# Side-chain swaps in an antibody against a PadR family regulator

The binder covers a largely helical surface of its target, a PadR family transcriptional regulator, and reaches onto the neighbouring strands. Arginines, lysines and acidic side chains lie there among nonpolar ones.

Target sequence: MWERKFFLGFIRIHLLYHADKGEIYGVEMMEELRRHGYAISPGTLYPILHSLERDGYLVSNSKNVHGKVRRYYRITRRGEQILKEARKKIRELIDEVME

The binder is an antibody Fv, and it starts as: VH: EVQLVESGGGLVQPGGSLRLSCAASGFTFDDFAMNWVRQAPGKGLEWVGEIAAIFLLGTTHYAESVKGRFTISRDDSKNSLYLQMNSLKTEDTAVYYCARLVASKIEGESDDLNMDPWGQGTTVTVSS VL: DIVMTQTPLSLSVTPGQPASISCKSSQSLLDADGRTFLNWVLQKPGQSPQRLIYEASKRDSGVPDRFSGSGSGTDFTLKISRVEAEDVGVYYCMQYDELITFGQGTKLEIK

This is the structural model for those sequences.
């Protein structure tokens, strides 16, 4: 129960991090998360992206790619603020538990 | 049915403290940022502060008028939002609302996830 | 801090006539992707606030089509094409771009 909440929190922070570097999309993010050991399904990832957009941390645009519509996400000013605070809390945790 | 119910308001003297509670039901509380908004008698709405979902480490932000005096917290196991008010001033007299304030709607999700529910409010009176 | 300035602060309208409320922000609410984080909220007498318009121009569920929002950047307008008695209350614009701030409110009354 609590492990799942920690896991989903890391995914949200990871998504905001990559969205801060450039546009992201679902398939790319599932592959990136798998590379870091996060087994995540579309049924888990897309509700997370929707909740981040609903809270105003992400915005999305639809683009046609080879006749298929693909939704790309970018970070907002609100998202940047949340990511900055999350990084601060993560650093505080690292400073305590790593030293 | 989505519902927010505030409690804990009352009469308190300047310099005192009071803790407000907000009980949430009908939605997955821990997925949402939550807000406190107040309304002084005969005045407009004033945002007090927000607390992010626990998945974003529960970060808080406050209006300048309450920073350092008010603390927002949440207990997701009880579906509850809290406002700890310290060093109260007469200017803090207001009806206090808890609210889920979402920036937008997501096409294809249920109306319950896309709406901005507000509680009915709880009254705080700061008077000697 | 983004300051939201509403005009007028009070409005008295004959039933069936249009009403228009202006909201100006101290800085642009336009994200790089063109989305506008500006909502309109109505507080009817004796009731809790309720959202009417989100993203400047989109009506919430159950909001009559006589309500319309428009504008971008710093200048926003809420229009009611034909005011009805049930429309009385205080209208607030609010922004989500940097923290959250409300306008002062516009009280709508029936003449």
């Amino acid at each position: 129960m609590w492990e799942r909440k920690f896991f989903l929190g890391f995914i949200r922070i990871h998504l905001l991090y990559h969205a801060d570097k450039g546009e992201i999309y679902g398939v790319e993010m599932m592959e990136e998360l798998r590379r870091h050991g996060y087994a995540i399904s579309p049924g888990t990832l897309y509700p997370i992206l929707h909740s981040l957009e609903r809270d105003g941390y992400l915005v999305s645009n639809s683009k046609n790619v080879h006749g298929k519509v693909r939704r790309y996400y970018r970070i907002t000013r609100r998202g940047e603020q949340i990511l900055k605070e999350a990084r601060k809390k993560i650093r505080e945790l690292i400073d305590e538990v790593m030293e | 049915e989505v519902q927010l119910v505030e409690s804990g308001g009352g009469l308190v003297q300047p310099g005192g403290s009071l803790r407000l509670s907000c009980a949430a039901s009908g939605f997955t509380f821990d997925d949402f940022a939550m807000n406190w908004v107040r309304q002084a008698p005969g005045k407009g709405l004033e945002w007090v502060g927000e607390i992010a979902a626990i998945f974003l480490l529960g970060t808080t932000h406050y209006a300048e008028s309450v920073k350092g005096r008010f603390t927002i917290s949440r207990d997701d196991s009880k579906n509850s939002l809290y406002l700890q008010m310290n060093s109260l001033k007469t200017e803090d007299t207001a009806v206090y609302y808890c609210a889920r304030l979402v920036a937008s709607k997501i096409e294809g999700e249920s109306d319950d996830l896309n709406m901005d529910p507000w509680g009915q409010g709880t009254t705080v009176t700061v008077s000697s | 801090d983004i300051v939201m300035t509403q005009t007028p602060l009070s409005l008295s309208v004959t039933p069936g006539q249009p009403a228009s409320i202006s909201c100006k922000s101290s800085q642009s609410l336009l994200d790089a992707d063109g989305r506008t984080f500006l909502n309109w909220v109505l507080q009817k007498p004796g009731q809790s606030p309720q959202r009417l318009i989100y993203e400047a121009s989109k009506r919430d569920s159950g909001v009559p089509d006589r309500f319309s929002g428009s504008g971008s950047g710093t200048d926003f307008t809420l229009k009611i094409s034909r005011v009805e008695a049930e429309d009385v209350g205080v209208y607030y614009c609010m922004q989500y771009d940097e923290l959250i701030t409300f306008g002062q409110g516009t009280k709508l009354e029936i003449k």

Binder residues carry the label HC (heavy chain) or LC (light chain), and all others belong to the target. Numbering is sequential along each chain. Each round modifies the parent, meaning the best design so far. All structures and binding outcomes here are computed estimates, and none has been measured.

## Round 1

Q: LC R35, in CDR-L1, forms a salt bridge with target E53 and rests against V59. Evaluate LC R35→L: better binder, worse binder, or equivalent?

A: Predicted equivalent, so the parent stays. Leucine keeps the V59 contact and gives up the salt bridge, which suggests that this charge pair adds little.

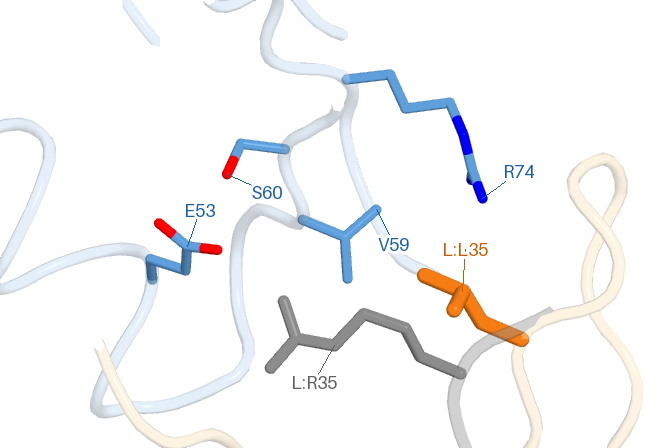
LC R35→L, with the old side chain in gray, the new one in orange, and target E53, V59, S60 and R74 in blue. These views use one predicted model apiece and draw its polar contacts as dashes; only those that persist from model to model count as bonds in the text.

## Round 2

Q: HC F55, in CDR-H2, lies against target K5, L8 and R12. Would the HC F55→W variant bind better or worse than the parent?

A: Neither; the prediction is about the same, and the swap is dropped. Tryptophan touches R12 and L52, while HC L56 loses its contact with R12. The larger ring seems only to trade contacts.

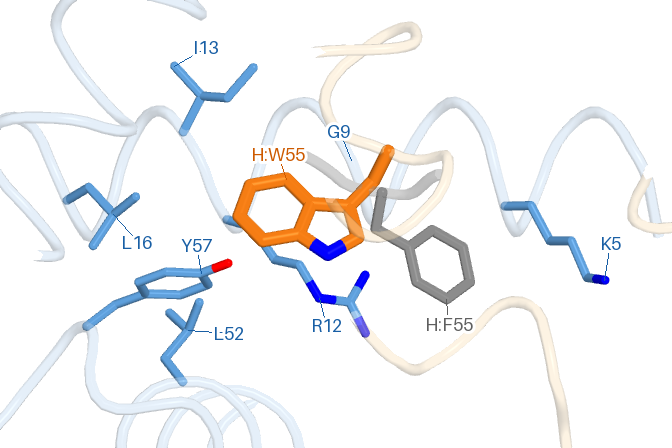
HC F55→W among target residues including K5, R12 and L52.

## Round 3

Q: LC F37, in CDR-L1, touches target V59 and T76. Which direction does predicted binding move with LC F37→Y?

A: Nowhere; it stays flat, and the parent stands. Tyrosine retains only T76, and its hydroxyl finds no hydrogen-bond partner on the target. Small shifts in the HC contacts bring no evident benefit.

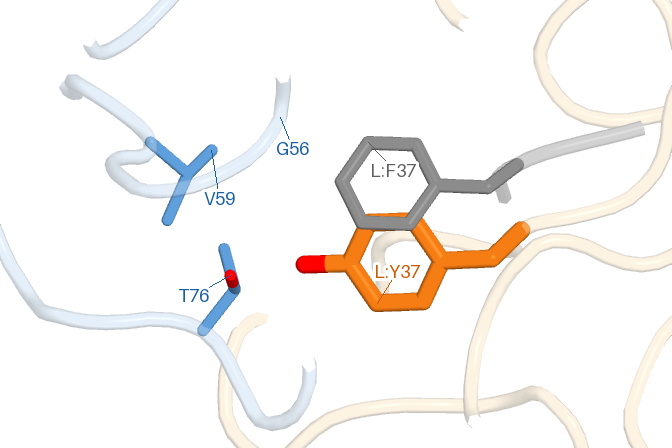
LC F37→Y beside target G56, V59 and T76.

## Round 4

Q: LC L99, in CDR-L3, just grazes target R78 and Q81. Is the LC L99→I variant predicted to be the better binder?

A: No, predicted comparable, so leucine remains. Isoleucine makes no lasting contact, and reshaping such a peripheral side chain probably changes little.

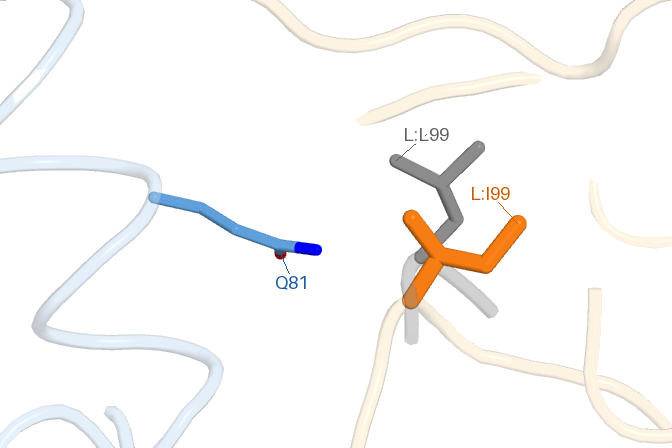
LC L99→I near target Q81.

## Round 5

Q: HC T59, in CDR-H2, leans on target E85 and K89, while LC L99 brushes R78 and Q81. Evaluate HC T59→D with LC L99→R: better, worse, or equivalent?

A: A worse binder by prediction, and the pair is discarded. The variant cannot be placed reliably, so its contacts are unknown. Aspartate near E85 and arginine near R78 could each meet like-charge repulsion, but their effects cannot be separated.

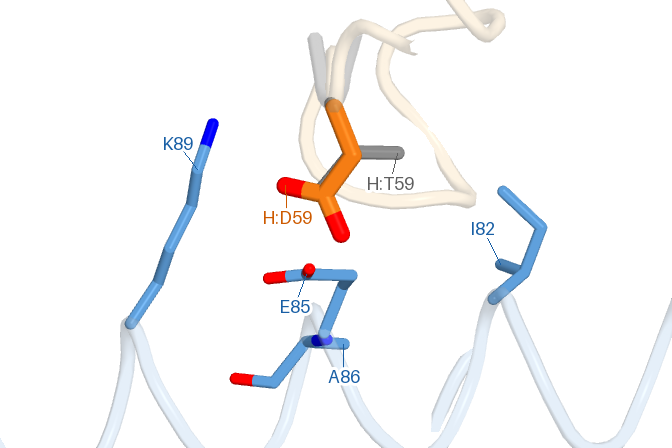
HC T59→D, with the variant overlaid on the parent's pose, near target I82, E85, A86 and K89.

## Round 6

Q: HC V102, in CDR-H3, sits against target R54. Would HC V102→I bind better or worse than the parent?

A: Neither; it is modelled as about the same, and valine stays. Isoleucine still meets R54, apparently gaining little from its extra carbon. Elsewhere, HC L57 picks up I90 and HC F55 lets go of L8.

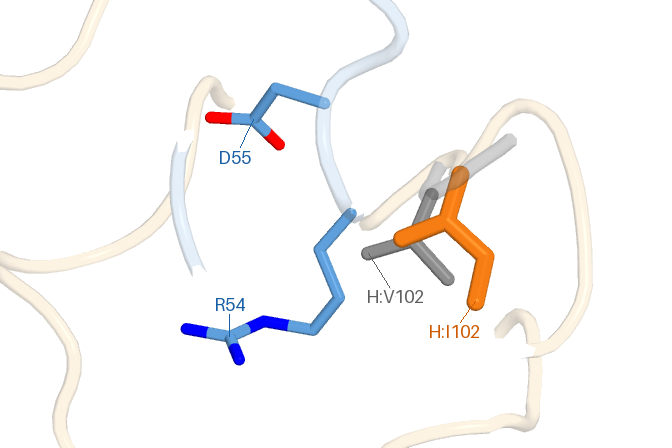
HC V102→I beside target R54 and D55.

## Round 7

Q: HC T59 contacts target E85 and K89, and LC Y96, in CDR-L3, lies against R78. Which way does predicted binding move with HC T59→D plus LC Y96→D?

A: Downward, so neither swap is kept. No trustworthy pose emerges. Both variants containing HC D59 fall behind, which fits repulsion from E85, but that swap is never made alone, and removing the ring beside R78 may also cost something.

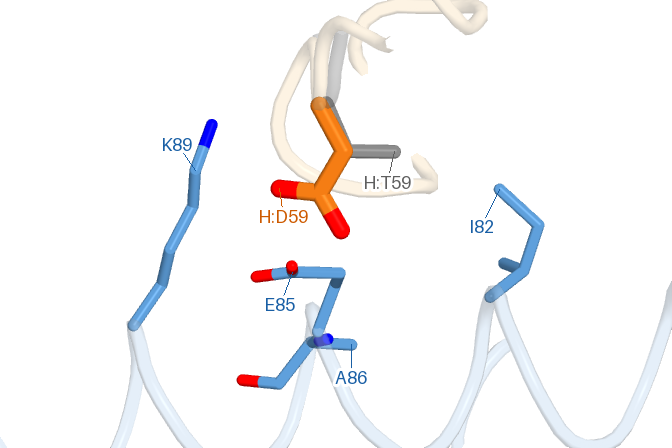
HC T59→D, with this variant superimposed on the parent's pose, beside target I82, E85, A86 and K89.

## Round 8

Q: LC D33, in CDR-L1, touches target V59 and forms a salt bridge with R74. Is LC D33→Y predicted to be the better binder?

A: Yes, predicted better, and it becomes the parent. Tyrosine hydrogen-bonds to E23 and spreads over the strand residues V59, S60, N61, Y73 and R74. Nearby, LC D31 also reaches V59, while HC L57 gains I90 and HC F32 leaves R54. A broad ring with a polar tip likely gets more from this surface than the salt bridge does.

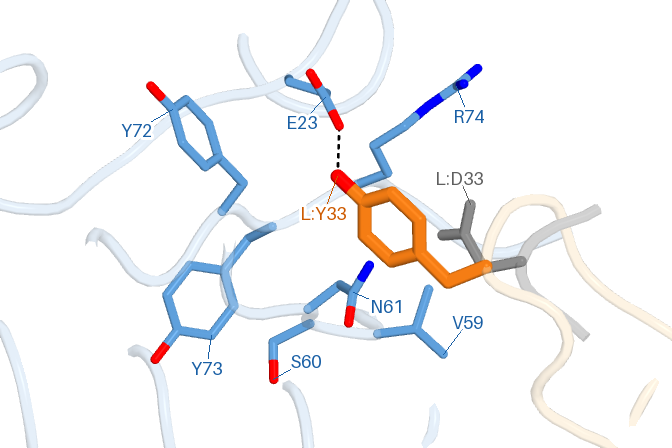
LC D33→Y with target E23, V59, S60, N61, Y72, Y73 and R74.

## Round 9

Q: HC D30, in CDR-H1, scarcely reaches target K5. Evaluate HC D30→E: better, worse, or equivalent?

A: Equivalent in the prediction, so the parent is unchanged. The longer glutamate forms a salt bridge with K5, but the cost of taking both charges away from water may cancel the gain.

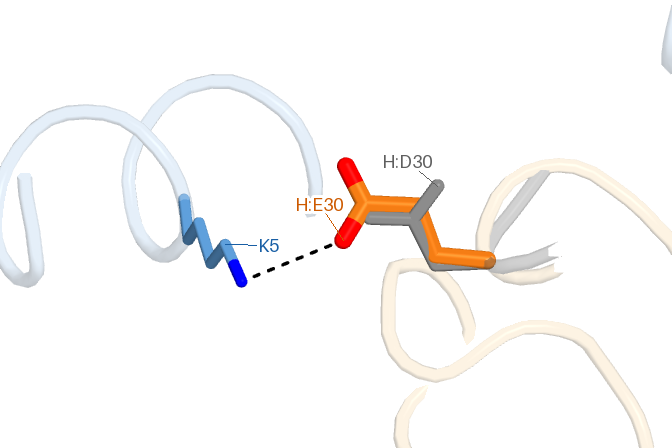
HC D30→E near target K5.

## Round 10

Q: HC L56, in CDR-H2, nestles against target R12, Y57 and I82. LC Y33 covers the strands and hydrogen-bonds to E23. Would HC L56→S with LC Y33→R bind better or worse than the parent?

A: Far worse, by prediction, and both swaps are dropped. The pose is too uncertain to give contacts. Serine plausibly sacrifices nonpolar packing, while arginine replaces the ring with a positive charge near R74. Either or both could be responsible.

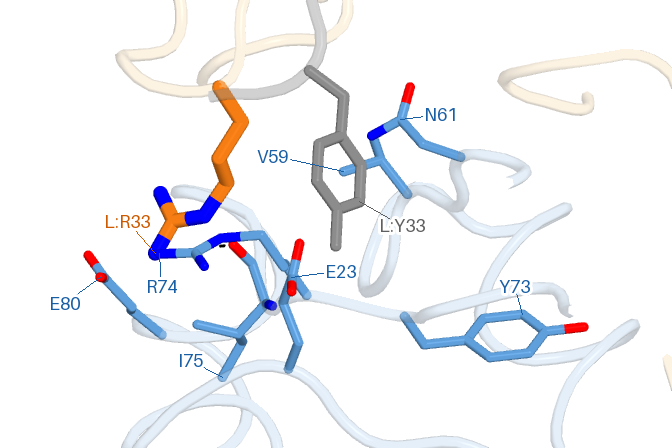
LC Y33→R among target residues including E23, V59, N61 and R74.

## Round 11

Q: LC Y33 spans target E23 and the strands, and LC F37 now touches G56 and V59. Which direction does predicted binding move with LC Y33→N plus LC F37→Y?

A: Downward, and the parent holds. Asparagine reaches only V59 and R74, and LC Y37 meets T76. Since LC F37→Y alone is neutral on the starting design, losing the LC Y33 ring and its hydrogen bond is the likelier cause.

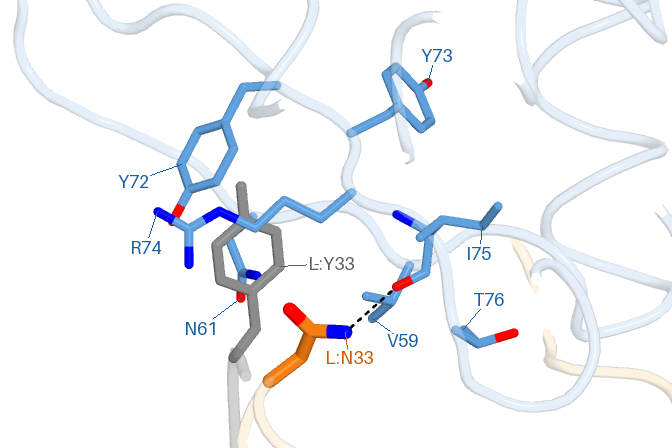
LC Y33→N with nearby target residues including V59, N61, Y73 and R74.

## Round 12

Q: LC R35 pairs with target E53, touches V59 and now hydrogen-bonds to the S60 backbone. Is LC R35→K predicted to be the better binder?

A: No, predicted comparable, so arginine stays. Lysine preserves the salt bridge and the V59 contact but loses the bond to S60. Together with the leucine variant, this suggests a tolerant position.

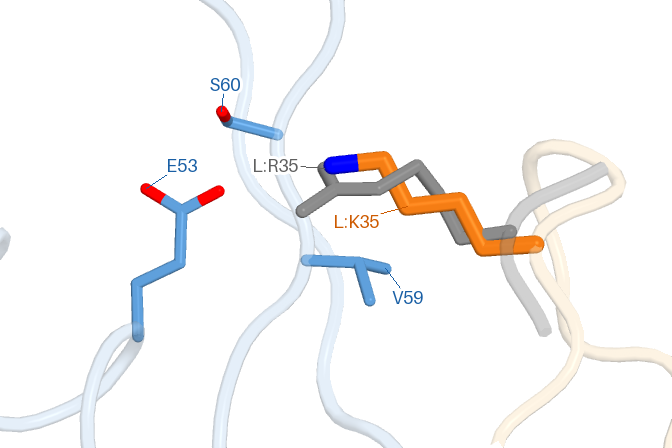
LC R35→K beside target E53, V59 and S60.

## Round 13

Q: LC Y33 lies across the strands and bonds to target E23. LC D97, in CDR-L3, makes a salt bridge with R77 and a backbone-to-backbone hydrogen bond with R78. Evaluate LC Y33→E with LC D97→G: better, worse, or equivalent?

A: Predicted worse, and the pair is set aside. Glutamate bridges to R74 and makes hydrogen bonds with Y72 and, through its backbone, N61, but loses E23, S60 and Y73. Glycine keeps the R78 bond and forfeits the R77 salt bridge. The new polar contacts apparently cannot repay the losses, though neither swap can be singled out.

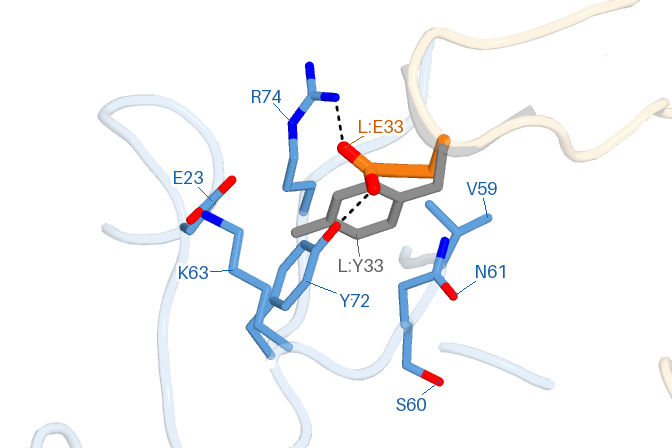
LC Y33→E among target residues including E23, V59, N61, Y72 and R74.

## Round 14

Q: HC A33, in CDR-H1, makes only glancing contact with target D55 and Y57. Would HC A33→K bind better or worse than the parent?

A: Neither; computed binding is about the same, and the swap is not kept. Lysine gains hydrogen bonding with D55 but brings its positive charge close to R78, and these effects may offset each other.

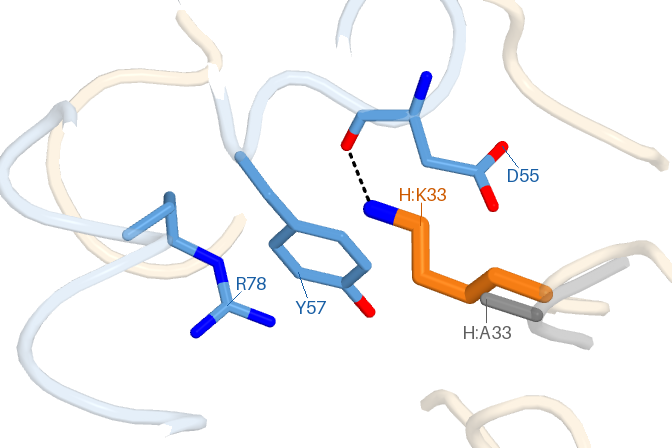
HC A33→K near target D55, Y57 and R78.

## Round 15

Q: HC A33 still only skims target D55 and Y57. Which direction does predicted binding move with HC A33→P?

A: Upward, and proline joins LC Y33 in the parent. It settles against D55. Its neighbours engage R54, HC D31 by a salt bridge and a backbone hydrogen bond and HC F32 by packing, while HC E109 releases H50 and R54. Proline restricts the backbone, so it may hold CDR-H1 in a shape that suits this helix.

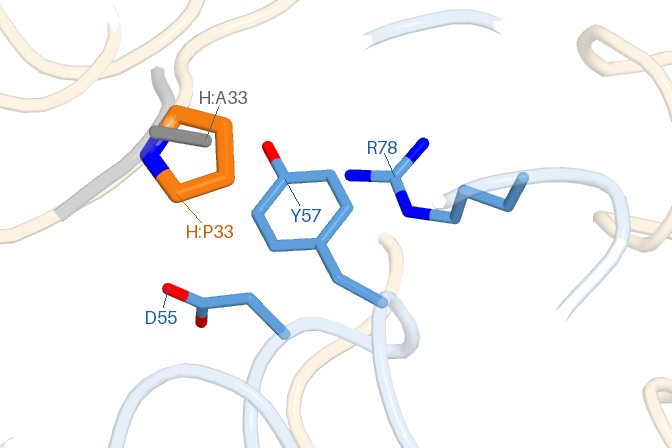
HC A33→P near target D55, Y57 and R78.

## Round 16

Q: HC L57, in CDR-H2, sits among target I13, A86, K89 and I90, and its backbone hydrogen-bonds to K89. Is HC L57→K predicted to be the better binder?

A: No, predicted worse, so leucine stays. Lysine finds no stable contact, and HC F55 shifts from K5 toward I13 and L16. A positive charge is probably unwelcome in this mostly nonpolar patch beside K89.

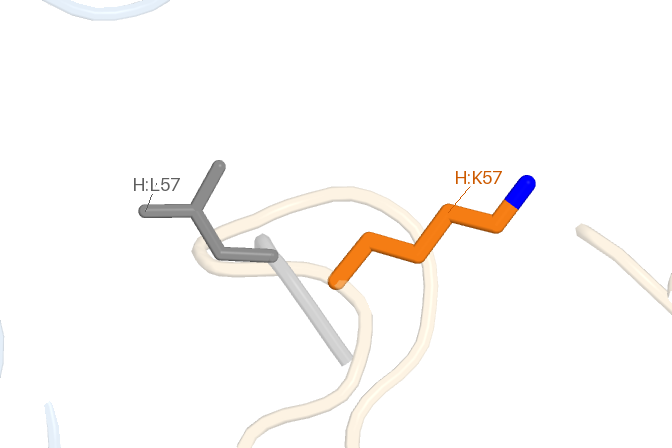
HC L57→K, with the old binder overlaid on the new pose and no target residue close enough to draw.

## Round 17

Q: HC F32, in CDR-H1, rests on target R54, and HC F55 on K5, L8 and R12. Evaluate HC F32→E with HC F55→V: better, worse, or equivalent?

A: Predicted equivalent, and the parent is retained. Glutamate ends up near the like-charged D55, valine touches only R12, and HC D31 loses its polar links to R12 and R54. The contacts do not explain why these changes go unpenalised.

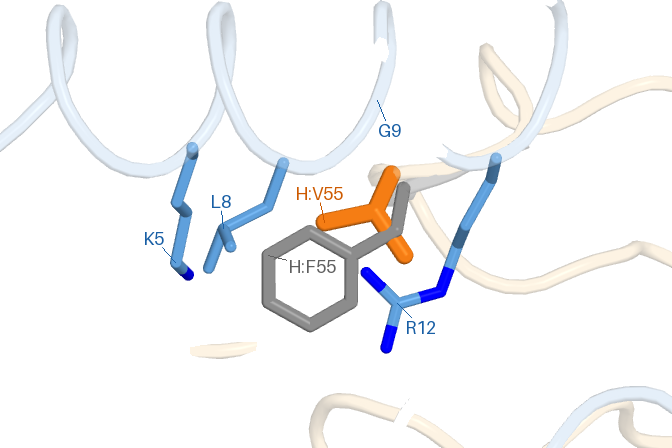
HC F55→V beside target K5, L8, G9 and R12.

## Round 18

Q: HC D30 lies just within reach of target K5, and HC A53, in CDR-H2, has no persistent target contact. Would HC D30→E with HC A53→T bind better or worse than the parent?

A: Better, by prediction, and both swaps are kept. Glutamate forms a salt bridge with K5, threonine makes no consistent contact, and HC D31 loses its salt bridges to R12 and R54. HC D30→E alone is neutral on an earlier parent, so the gain may involve an indirect effect of threonine or the presence of HC P33. The contacts leave this unresolved.

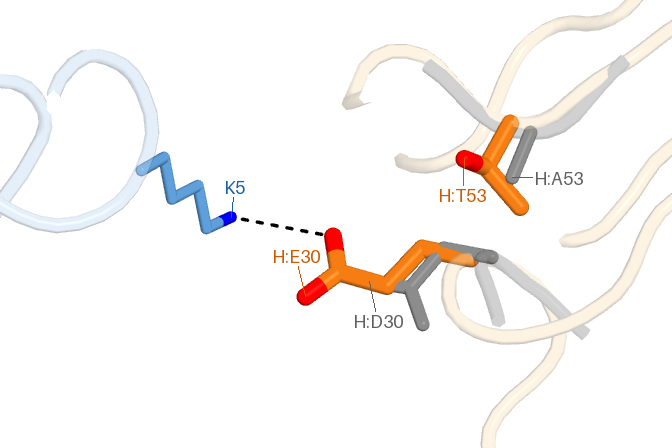
HC D30→E and HC A53→T, shown with target K5.

## The resulting design

The best design overall carries LC D33→Y, HC A33→P, HC D30→E and HC A53→T. It is predicted to bind far better than the start, with moderate confidence in the modelled interface.

Final sequence: VH: EVQLVESGGGLVQPGGSLRLSCAASGFTFEDFPMNWVRQAPGKGLEWVGEIATIFLLGTTHYAESVKGRFTISRDDSKNSLYLQMNSLKTEDTAVYYCARLVASKIEGESDDLNMDPWGQGTTVTVSS VL: DIVMTQTPLSLSVTPGQPASISCKSSQSLLDAYGRTFLNWVLQKPGQSPQRLIYEASKRDSGVPDRFSGSGSGTDFTLKISRVEAEDVGVYYCMQYDELITFGQGTKLEIK

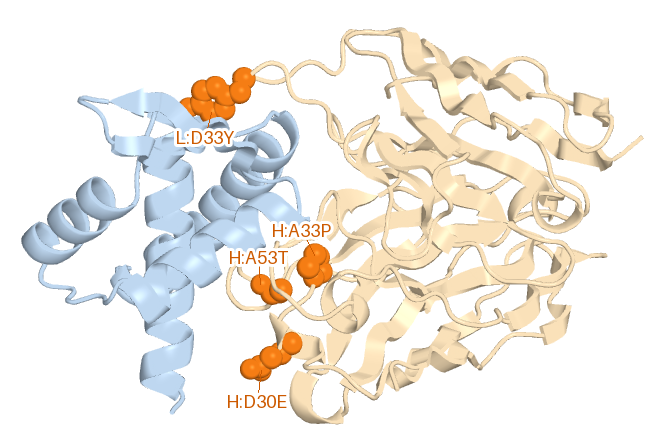
The whole final complex, with the target in pale blue, the binder in pale orange, and side chains that differ from the start as orange spheres.

## What this target wants from a binder

The predictions favour a tyrosine at LC 33, covering the target strands around V59 and R74 and hydrogen-bonding to E23. They also favour a nonpolar side chain such as leucine at HC 57, among I13, A86 and I90, and a proline at HC 33, against D55 with its neighbours on R54. Each of these preferences rests on a single swap.

Paired swaps give less direct support for keeping leucine at HC 56, threonine at HC 59, tyrosine at LC 96 and aspartate at LC 97, and for combining HC E30 with HC T53. LC 35 and HC 55 appear tolerant, and conservative swaps at LC 37, LC 99 and HC 102 make little predicted difference.

The predictions argue against putting lysine into the nonpolar patch and, more tentatively, against placing an acid beside E85 or replacing LC Y33 with a small polar or charged residue. Adding or removing a salt bridge can leave predicted binding flat, so close packing appears to be the better guide on this surface.